Designing a minibinder against a phosphoglycolate phosphatase

The target is phosphoglycolate phosphatase from Paenibacillus, possibly a single domain of it.

Target sequence: MLLKRKIIENQSHWGTTCRHIHITQGSSTLVILFPGKSYSCDRSLLYYATQSALEKGNDVLQLEYGYQAARTELESDQMDILVKECTEVIRQSNAYNYTNYTSISKSLGTVVAGGVFDQYKALPVRHLFLTPLDQTLPYITQSQGLLLYGTDDPMFSQISREKVKHLQQMETIVLPEANHSLESSNTEKSLQFLRQVVIQYNEFL

Starting binder sequence: MTLEAILAVLRAFEEGKDARTFDDVMAFFDRQVAAAAKRNGNKSNIGTYPLIIAGARFEVTVTEREMTIRLLN

Computed backbone of the complex, before any changes:
Amino acid sequence: MLLKRKIIENQSHWGTTCRHIHITQGSSTLVILFPGKSYSCDRSLLYYATQSALEKGNDVLQLEYGYQAARTELESDQMDILVKECTEVIRQSNAYNYTNYTSISKSLGTVVAGGVFDQYKALPVRHLFLTPLDQTLPYITQSQGLLLYGTDDPMFSQISREKVKHLQQMETIVLPEANHSLESSNTEKSLQFLRQVVIQYNEFL
Amino acid sequence: MTLEAILAVLRAFEEGKDARTFDDVMAFFDRQVAAAAKRNGNKSNIGTYPLIIAGARFEVTVTEREMTIRLLN
Repeated sequence: MLLKRKIIENQSHWGTTCRHIHITQGSSTLVILFPGKSYSCDRSLLYYATQSALEKGNDVLQLEYGYQAARTELESDQMDILVKECTEVIRQSNAYNYTNYTSISKSLGTVVAGGVFDQYKALPVRHLFLTPLDQTLPYITQSQGLLLYGTDDPMFSQISREKVKHLQQMETIVLPEANHSLESSNTEKSLQFLRQVVIQYNEFL
Repeated sequence: MTLEAILAVLRAFEEGKDARTFDDVMAFFDRQVAAAAKRNGNKSNIGTYPLIIAGARFEVTVTEREMTIRLLN
């Protein structure tokens, strides 16, 4: 029996090598984590997504964005570059012959995940969107899975919130008073939000 | 599956019984490899390390980019 942690190093547009982490334990399902703009896979929401996914017997791929690795900014016209680079890492991981994919994506990562899987509509993918953006909405309407946002999140408009209510294949979990990080100024409440999210991970994974 | 099987072995081992998570497992084997590398006079942890933990046989392979924990029969 094998447990493996592999660092996948790919060249980035921004000149610095990305270091993605692929954890394998022989699953036919890959859980892919798409970080936020400044929300790495080491941050709590995605750290516990990794733990929950591994406990449920999945393989995990943790992505890193090239602009983040280079300690520079993402320009508004560079989204296609992120999608392309993430697609390449995922293609490299297909050497393990995964039959199912789960996407867990955060903020900017929801748009990247949408763009990646829009290219592969035949693949069996379930999405868990954490704190999506208005820009994610076209992908959400064509996806199946789970969506979580906070009522105090300024990045997901009332128009988008109304549209997702009517979706048949996407369940929505709304966290009252949570912000774009699914936190509040009260530490105990923020831990309660995290606990609620982890409960959803364990049900979804 | 594999993570669960490794954790079960570590529960029967005094120095490993506190392990609960993937990160705990990786940290445990990082320490075992580092100790073995030091005993061999190696300047890096790169290599293959046969280990016996609670009577179970492991083979741990470390490269620059990869750590593989093989639980043997």

All the structures and binding effects described here are predicted by computation, and none has been measured.

What happens with asparagine in place of the binder's Arg65, a loop residue salt-bridged to target Glu9, and methionine in place of Leu71, which lies against target Met1? The mutant ranks about level with the starting design, which remains the template, the best design so far and the base for further substitutions. Asn65 hydrogen-bonds to target Glu9 and both positions keep their backbone hydrogen bonds, so the salt bridge may be dispensable.

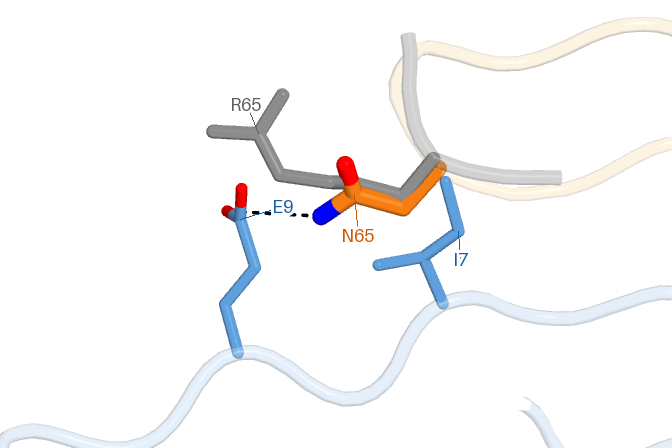
Asparagine in place of Arg65 beside target Ile7 and Glu9, with the old side chain gray, the new one orange and the target's residues blue. These views use one predicted model apiece and draw its polar contacts as dashes; a bond that most other predictions lack is treated as absent in the text.

How does the binder fare with glutamates in place of Met26 and Asp30 in its second helix, plus glutamine in place of Arg65? Met26 rests against target Arg5, Asp30 only grazes it, and Arg65 pairs with target Glu9. This mutant ranks far lower. It cannot be placed reliably on the target, so there are no contacts to explain why.

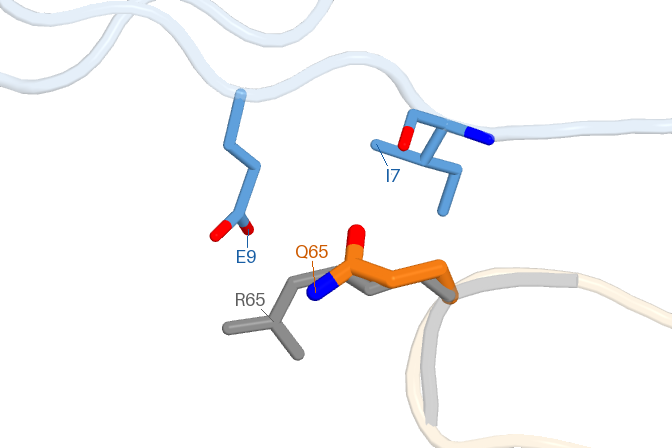
Glutamine in place of Arg65, overlaid on the template's pose near target Ile7 and Glu9.

What about methionine in place of Phe22, which sits in the second helix against target Leu3, Ile23 and Leu54, with leucine in place of Ile69, a strand residue also touching target Leu3? The pair is predicted to destabilize the complex greatly. Both new residues keep the old contacts, and Met22 also reaches target Arg5, leaving the loss unexplained.

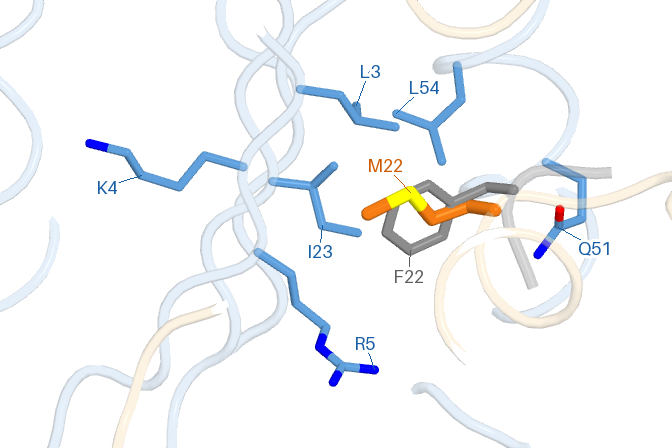
Methionine in place of Phe22 among target Leu3, Arg5, Ile23 and Leu54.

Does serine in place of the binder's Met1, which touches target Gly57, make a difference? The mutant ranks higher and becomes the template. Ser1 hydrogen-bonds to the backbone of target Leu54, while binder Thr21 and Phe22 gain contacts with target Gln51. A small polar residue may suit this spot because it can engage exposed backbone.

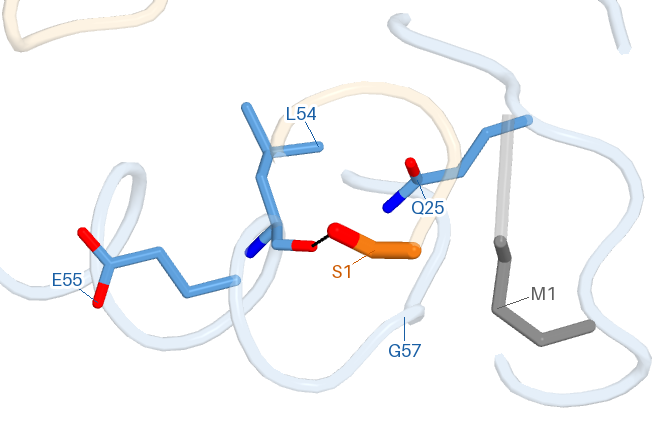
Serine in place of binder Met1 near target Leu54, Glu55 and Gly57.

What follows from isoleucine in place of Leu71, in the binder's third strand against target Met1? The rank hardly moves, and the template stays. Ile71 keeps both the packing and the backbone hydrogen bond, though binder Ala5 loses touch with target Met1. The exact shape of this hydrophobic side chain seems to matter little.

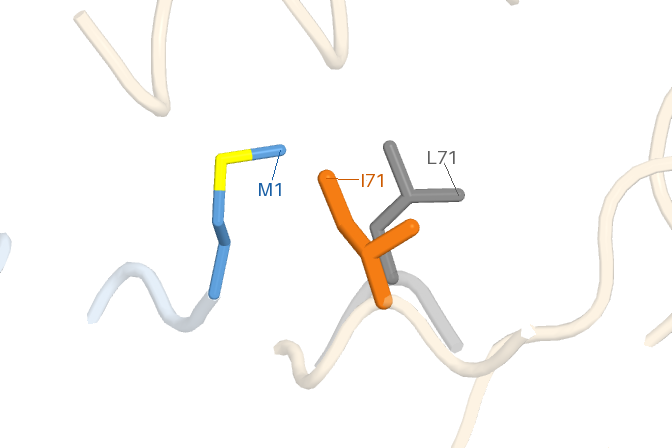
Isoleucine in place of Leu71 beside target Met1.

What if alanine stands in place of Phe22, now touching target Leu3, Arg5, Ile23, Gln51 and Leu54, and glutamine in place of Leu71, beside target Met1? The result ranks far worse. Ala22 scarcely reaches the target, and Gln71 retains only its backbone hydrogen bond. Lost hydrophobic packing is the likely cause, though the share of each substitution is unknown.

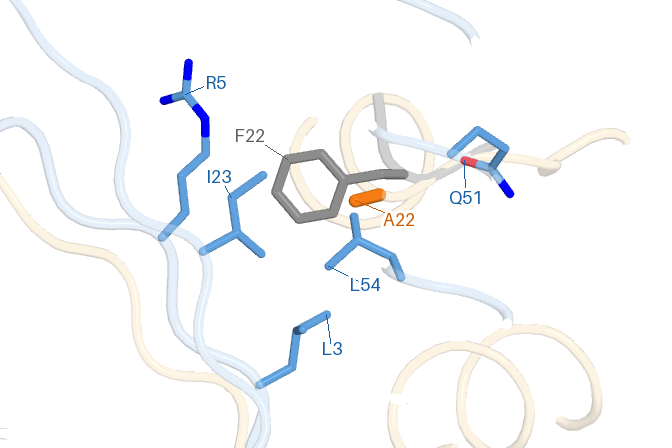
Alanine in place of Phe22, with target Leu3, Ile23, Gln51 and Leu54.

How do valine in place of Ile6, histidine in place of Arg65 and aspartate in place of Glu66 fare together? Binder Ile6 contacts target Leu3, while Arg65 and Glu66 form salt bridges to target Glu9 and Lys4, respectively. The mutant ranks lower. Asp66 keeps its bridge, but His65 forms none and the shorter Val6 has no lasting target contact. Hydrogen bonds from binder Ser1 and Phe22 also disappear, so several losses may add up.

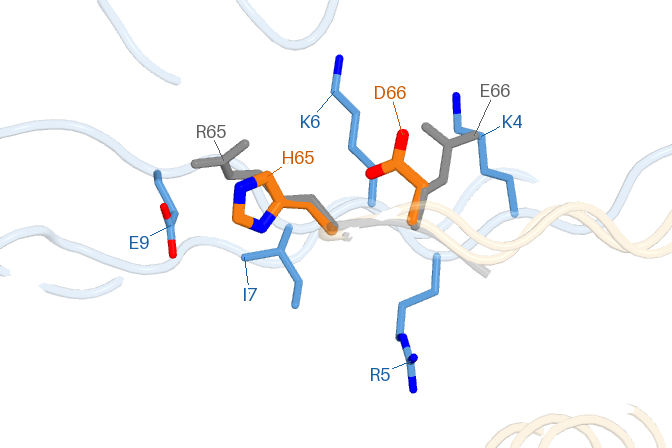
Histidine in place of Arg65 and aspartate in place of Glu66, along target Lys4, Lys6, Ile7 and Glu9.

What does methionine in place of Phe22, on its hydrophobic patch, do when paired with arginine in place of Glu4, a first-helix residue that brushes target Glu55? Predicted stability is about unchanged, and the template is kept. Arg4 lies against target Glu55, and Met22 still covers target Leu3, Ile23 and Leu54. Methionine thus seems tolerable here. Its earlier drop may trace to Leu69, although the template differed and Arg4 could be masking a cost.

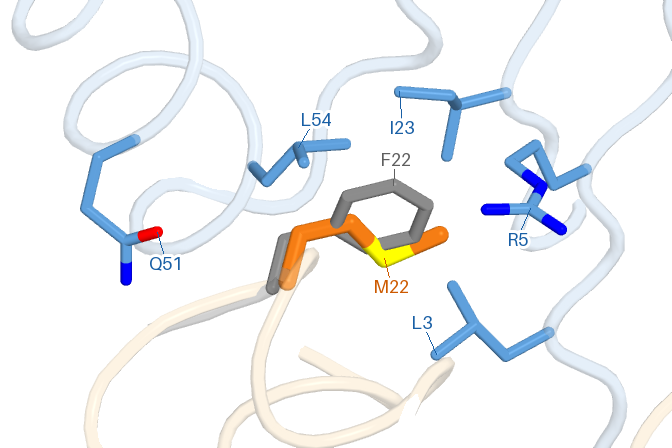
Methionine in place of Phe22, with target Leu3, Ile23, Gln51 and Leu54.

What comes of tryptophan in place of the binder's Leu3, whose side chain meets target Leu54, and alanine in place of Thr68, a strand residue against target Lys4? Together they are predicted to stabilize the complex, and both enter the template. Trp3 spans target Leu3, Leu54 and Glu55, and Ala68 still touches target Lys4, though binder Ser1 loses its hydrogen bond. The broad ring plausibly buries more surface, but neither substitution is tested alone.

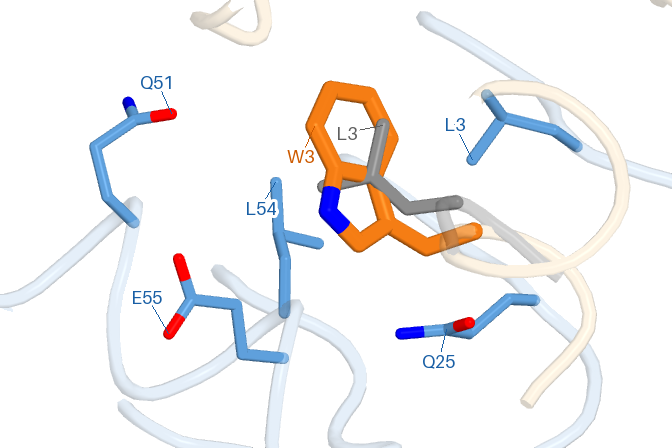
Tryptophan in place of binder Leu3 near target Leu3, Gln25, Leu54 and Glu55.

And leucine in place of Ser1, asparagine in place of Thr2 and serine in place of Met26? Ser1 now only skims the target, Thr2 lies across target Met1, Leu2 and Leu3, and Met26 meets target Arg5. This combination ranks far lower. Leu1 finds no steady partner, Ser26 hardly reaches target Arg5, and binder Asn2 and Phe22 both lose target Leu3. New polar contacts, including a salt bridge from binder Asp30 to target Arg5, apparently cannot replace that packing.

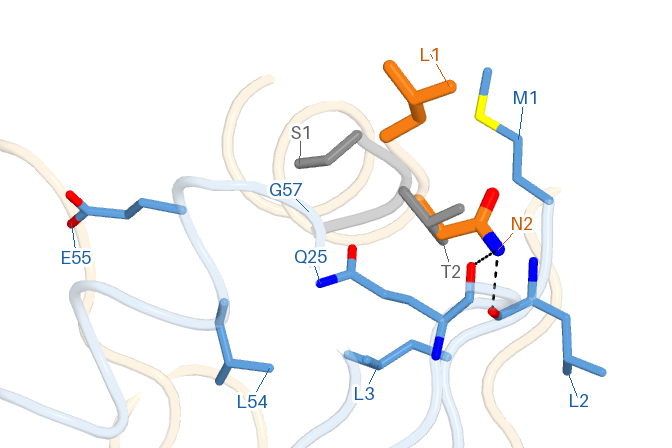
Leucine in place of Ser1 and asparagine in place of Thr2, near target Met1, Leu2, Leu3 and Gln25.

Where does a mutant rank with valine in place of Thr2, histidine in place of Glu4 and tyrosine in place of Arg65? The old residues respectively cover the target's first three residues, brush its Glu55 and pair with its Glu9. It ranks about the same and is not carried forward. Val2, shaped much like threonine, preserves the packing, His4 meets target Glu55, and Tyr65 hydrogen-bonds to target Glu9. Again, position 65 seems not to need a charge.

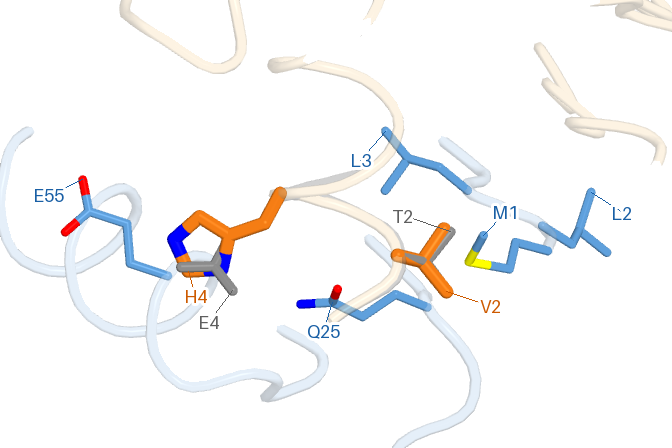
Valine in place of Thr2 and histidine in place of Glu4, with target Met1, Leu2, Leu3 and Glu55.

What is the effect of serine in place of Trp3, which covers target Leu3, Leu54 and Glu55, and tryptophan in place of Ala68, beside target Lys4? They are predicted to destabilize the complex sharply. Ser3 hydrogen-bonds to the backbone of target Leu54 but gives up the ring's packing, while Trp68 touches target Leu2 and Lys4. Position 3 probably needs hydrophobic bulk, although Trp68 may carry its own cost.

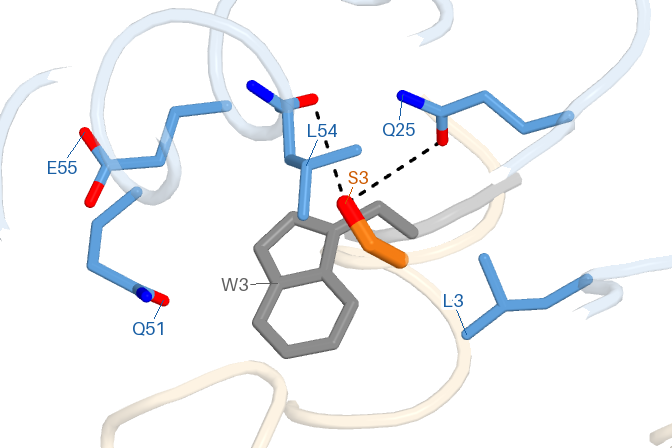
Serine in place of Trp3 near target Leu3, Gln25, Leu54 and Glu55.

How about phenylalanine in place of that same Trp3, leucine in place of Glu4, at the edge of target Glu55, and glutamine in place of Asn40, which has no steady target contact? The mutant ranks better, and all three pass into the template. Phe3 lies on target Leu54 and Glu55, Leu4 also meets Glu55, and Gln40 remains without a partner. Binder Ser1 now hydrogen-bonds to the backbone of both those target residues, and binder Asp23 to target Tyr47. The smaller ring and neighboring leucine may seat the first helix better, though their effects cannot be separated.

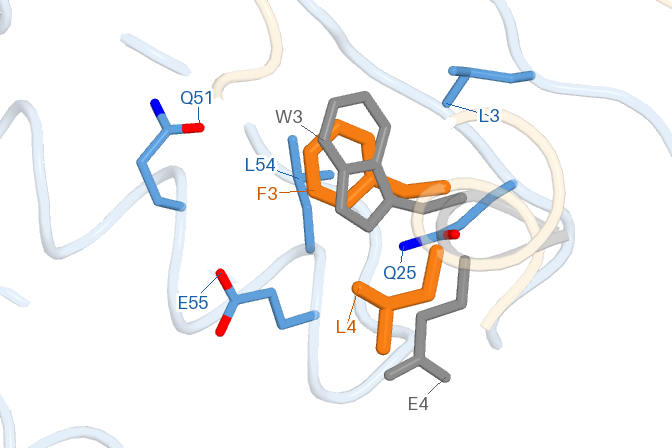
Phenylalanine in place of Trp3 and leucine in place of Glu4, beside target Gln25, Leu54 and Glu55.

Does anything change with methionine in place of Arg70, a strand residue lying against target Leu2? The rank is much the same, so the template keeps arginine. Met70 only grazes target Met1 and Leu2, suggesting that packing here contributes little.

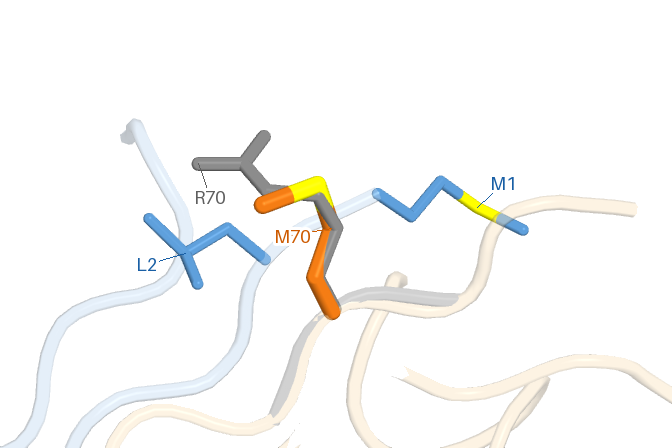
Methionine in place of Arg70 near target Met1 and Leu2.

What of asparagine in place of Met26, against target Arg5, with tyrosine in place of Arg70, against target Leu2? This mutant ranks worse. Tyr70 keeps the contact, and Asn26 both touches and hydrogen-bonds to target Arg5, so the contacts offer no clear explanation. Methionine's long nonpolar chain may fit better along arginine's hydrocarbon stem, which would agree with the glutamate and serine mutants, but position 26 is never changed alone.

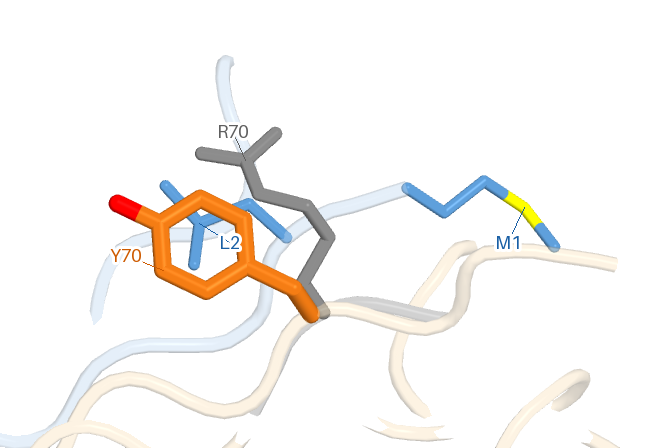
Tyrosine in place of Arg70 near target Met1 and Leu2.

The best design overall carries Ser1, Phe3, Leu4, Gln40 and Ala68. It ranks far higher than the start, and its interface is predicted with confidence.

Its sequence: STFLAILAVLRAFEEGKDARTFDDVMAFFDRQVAAAAKRQGNKSNIGTYPLIIAGARFEVTVTEREMAIRLLN

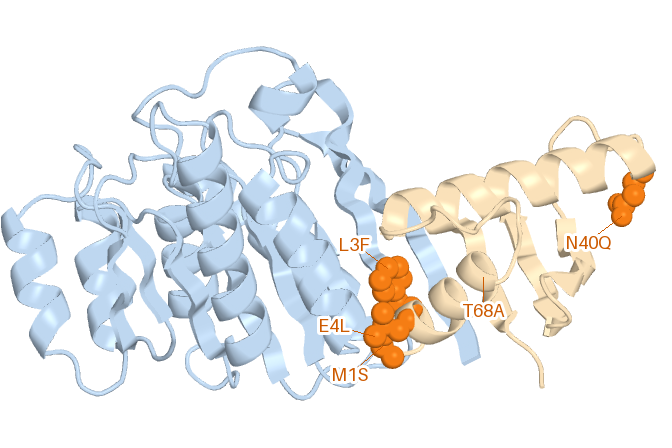
The whole final complex, with the target pale blue, the binder pale orange and side chains that differ from the start as orange spheres.

The predictions favor a binder that pairs backbone to backbone with the target's first strand, using positions 65, 67, 69 and 71 against target Ile7, Arg5, Leu3 and Met1. Along this edge, binder positions 65 and 70 tolerate some variety, 71 suits a hydrophobic side chain, and 69 is safest left as isoleucine.

They also favor large hydrophobic side chains at binder positions 3 and 22, with an aromatic ring at 3, to cover the target surface around Leu3, Ile23 and Leu54. Around these, the best-ranked binder has a small hydrogen-bonding residue at 1, a beta-branched one at 2, leucine at 4, isoleucine at 6 and methionine at 26. The main things to avoid, judging from mutants with several substitutions, are small or polar side chains at 3, 22 and 26, even when new hydrogen bonds appear.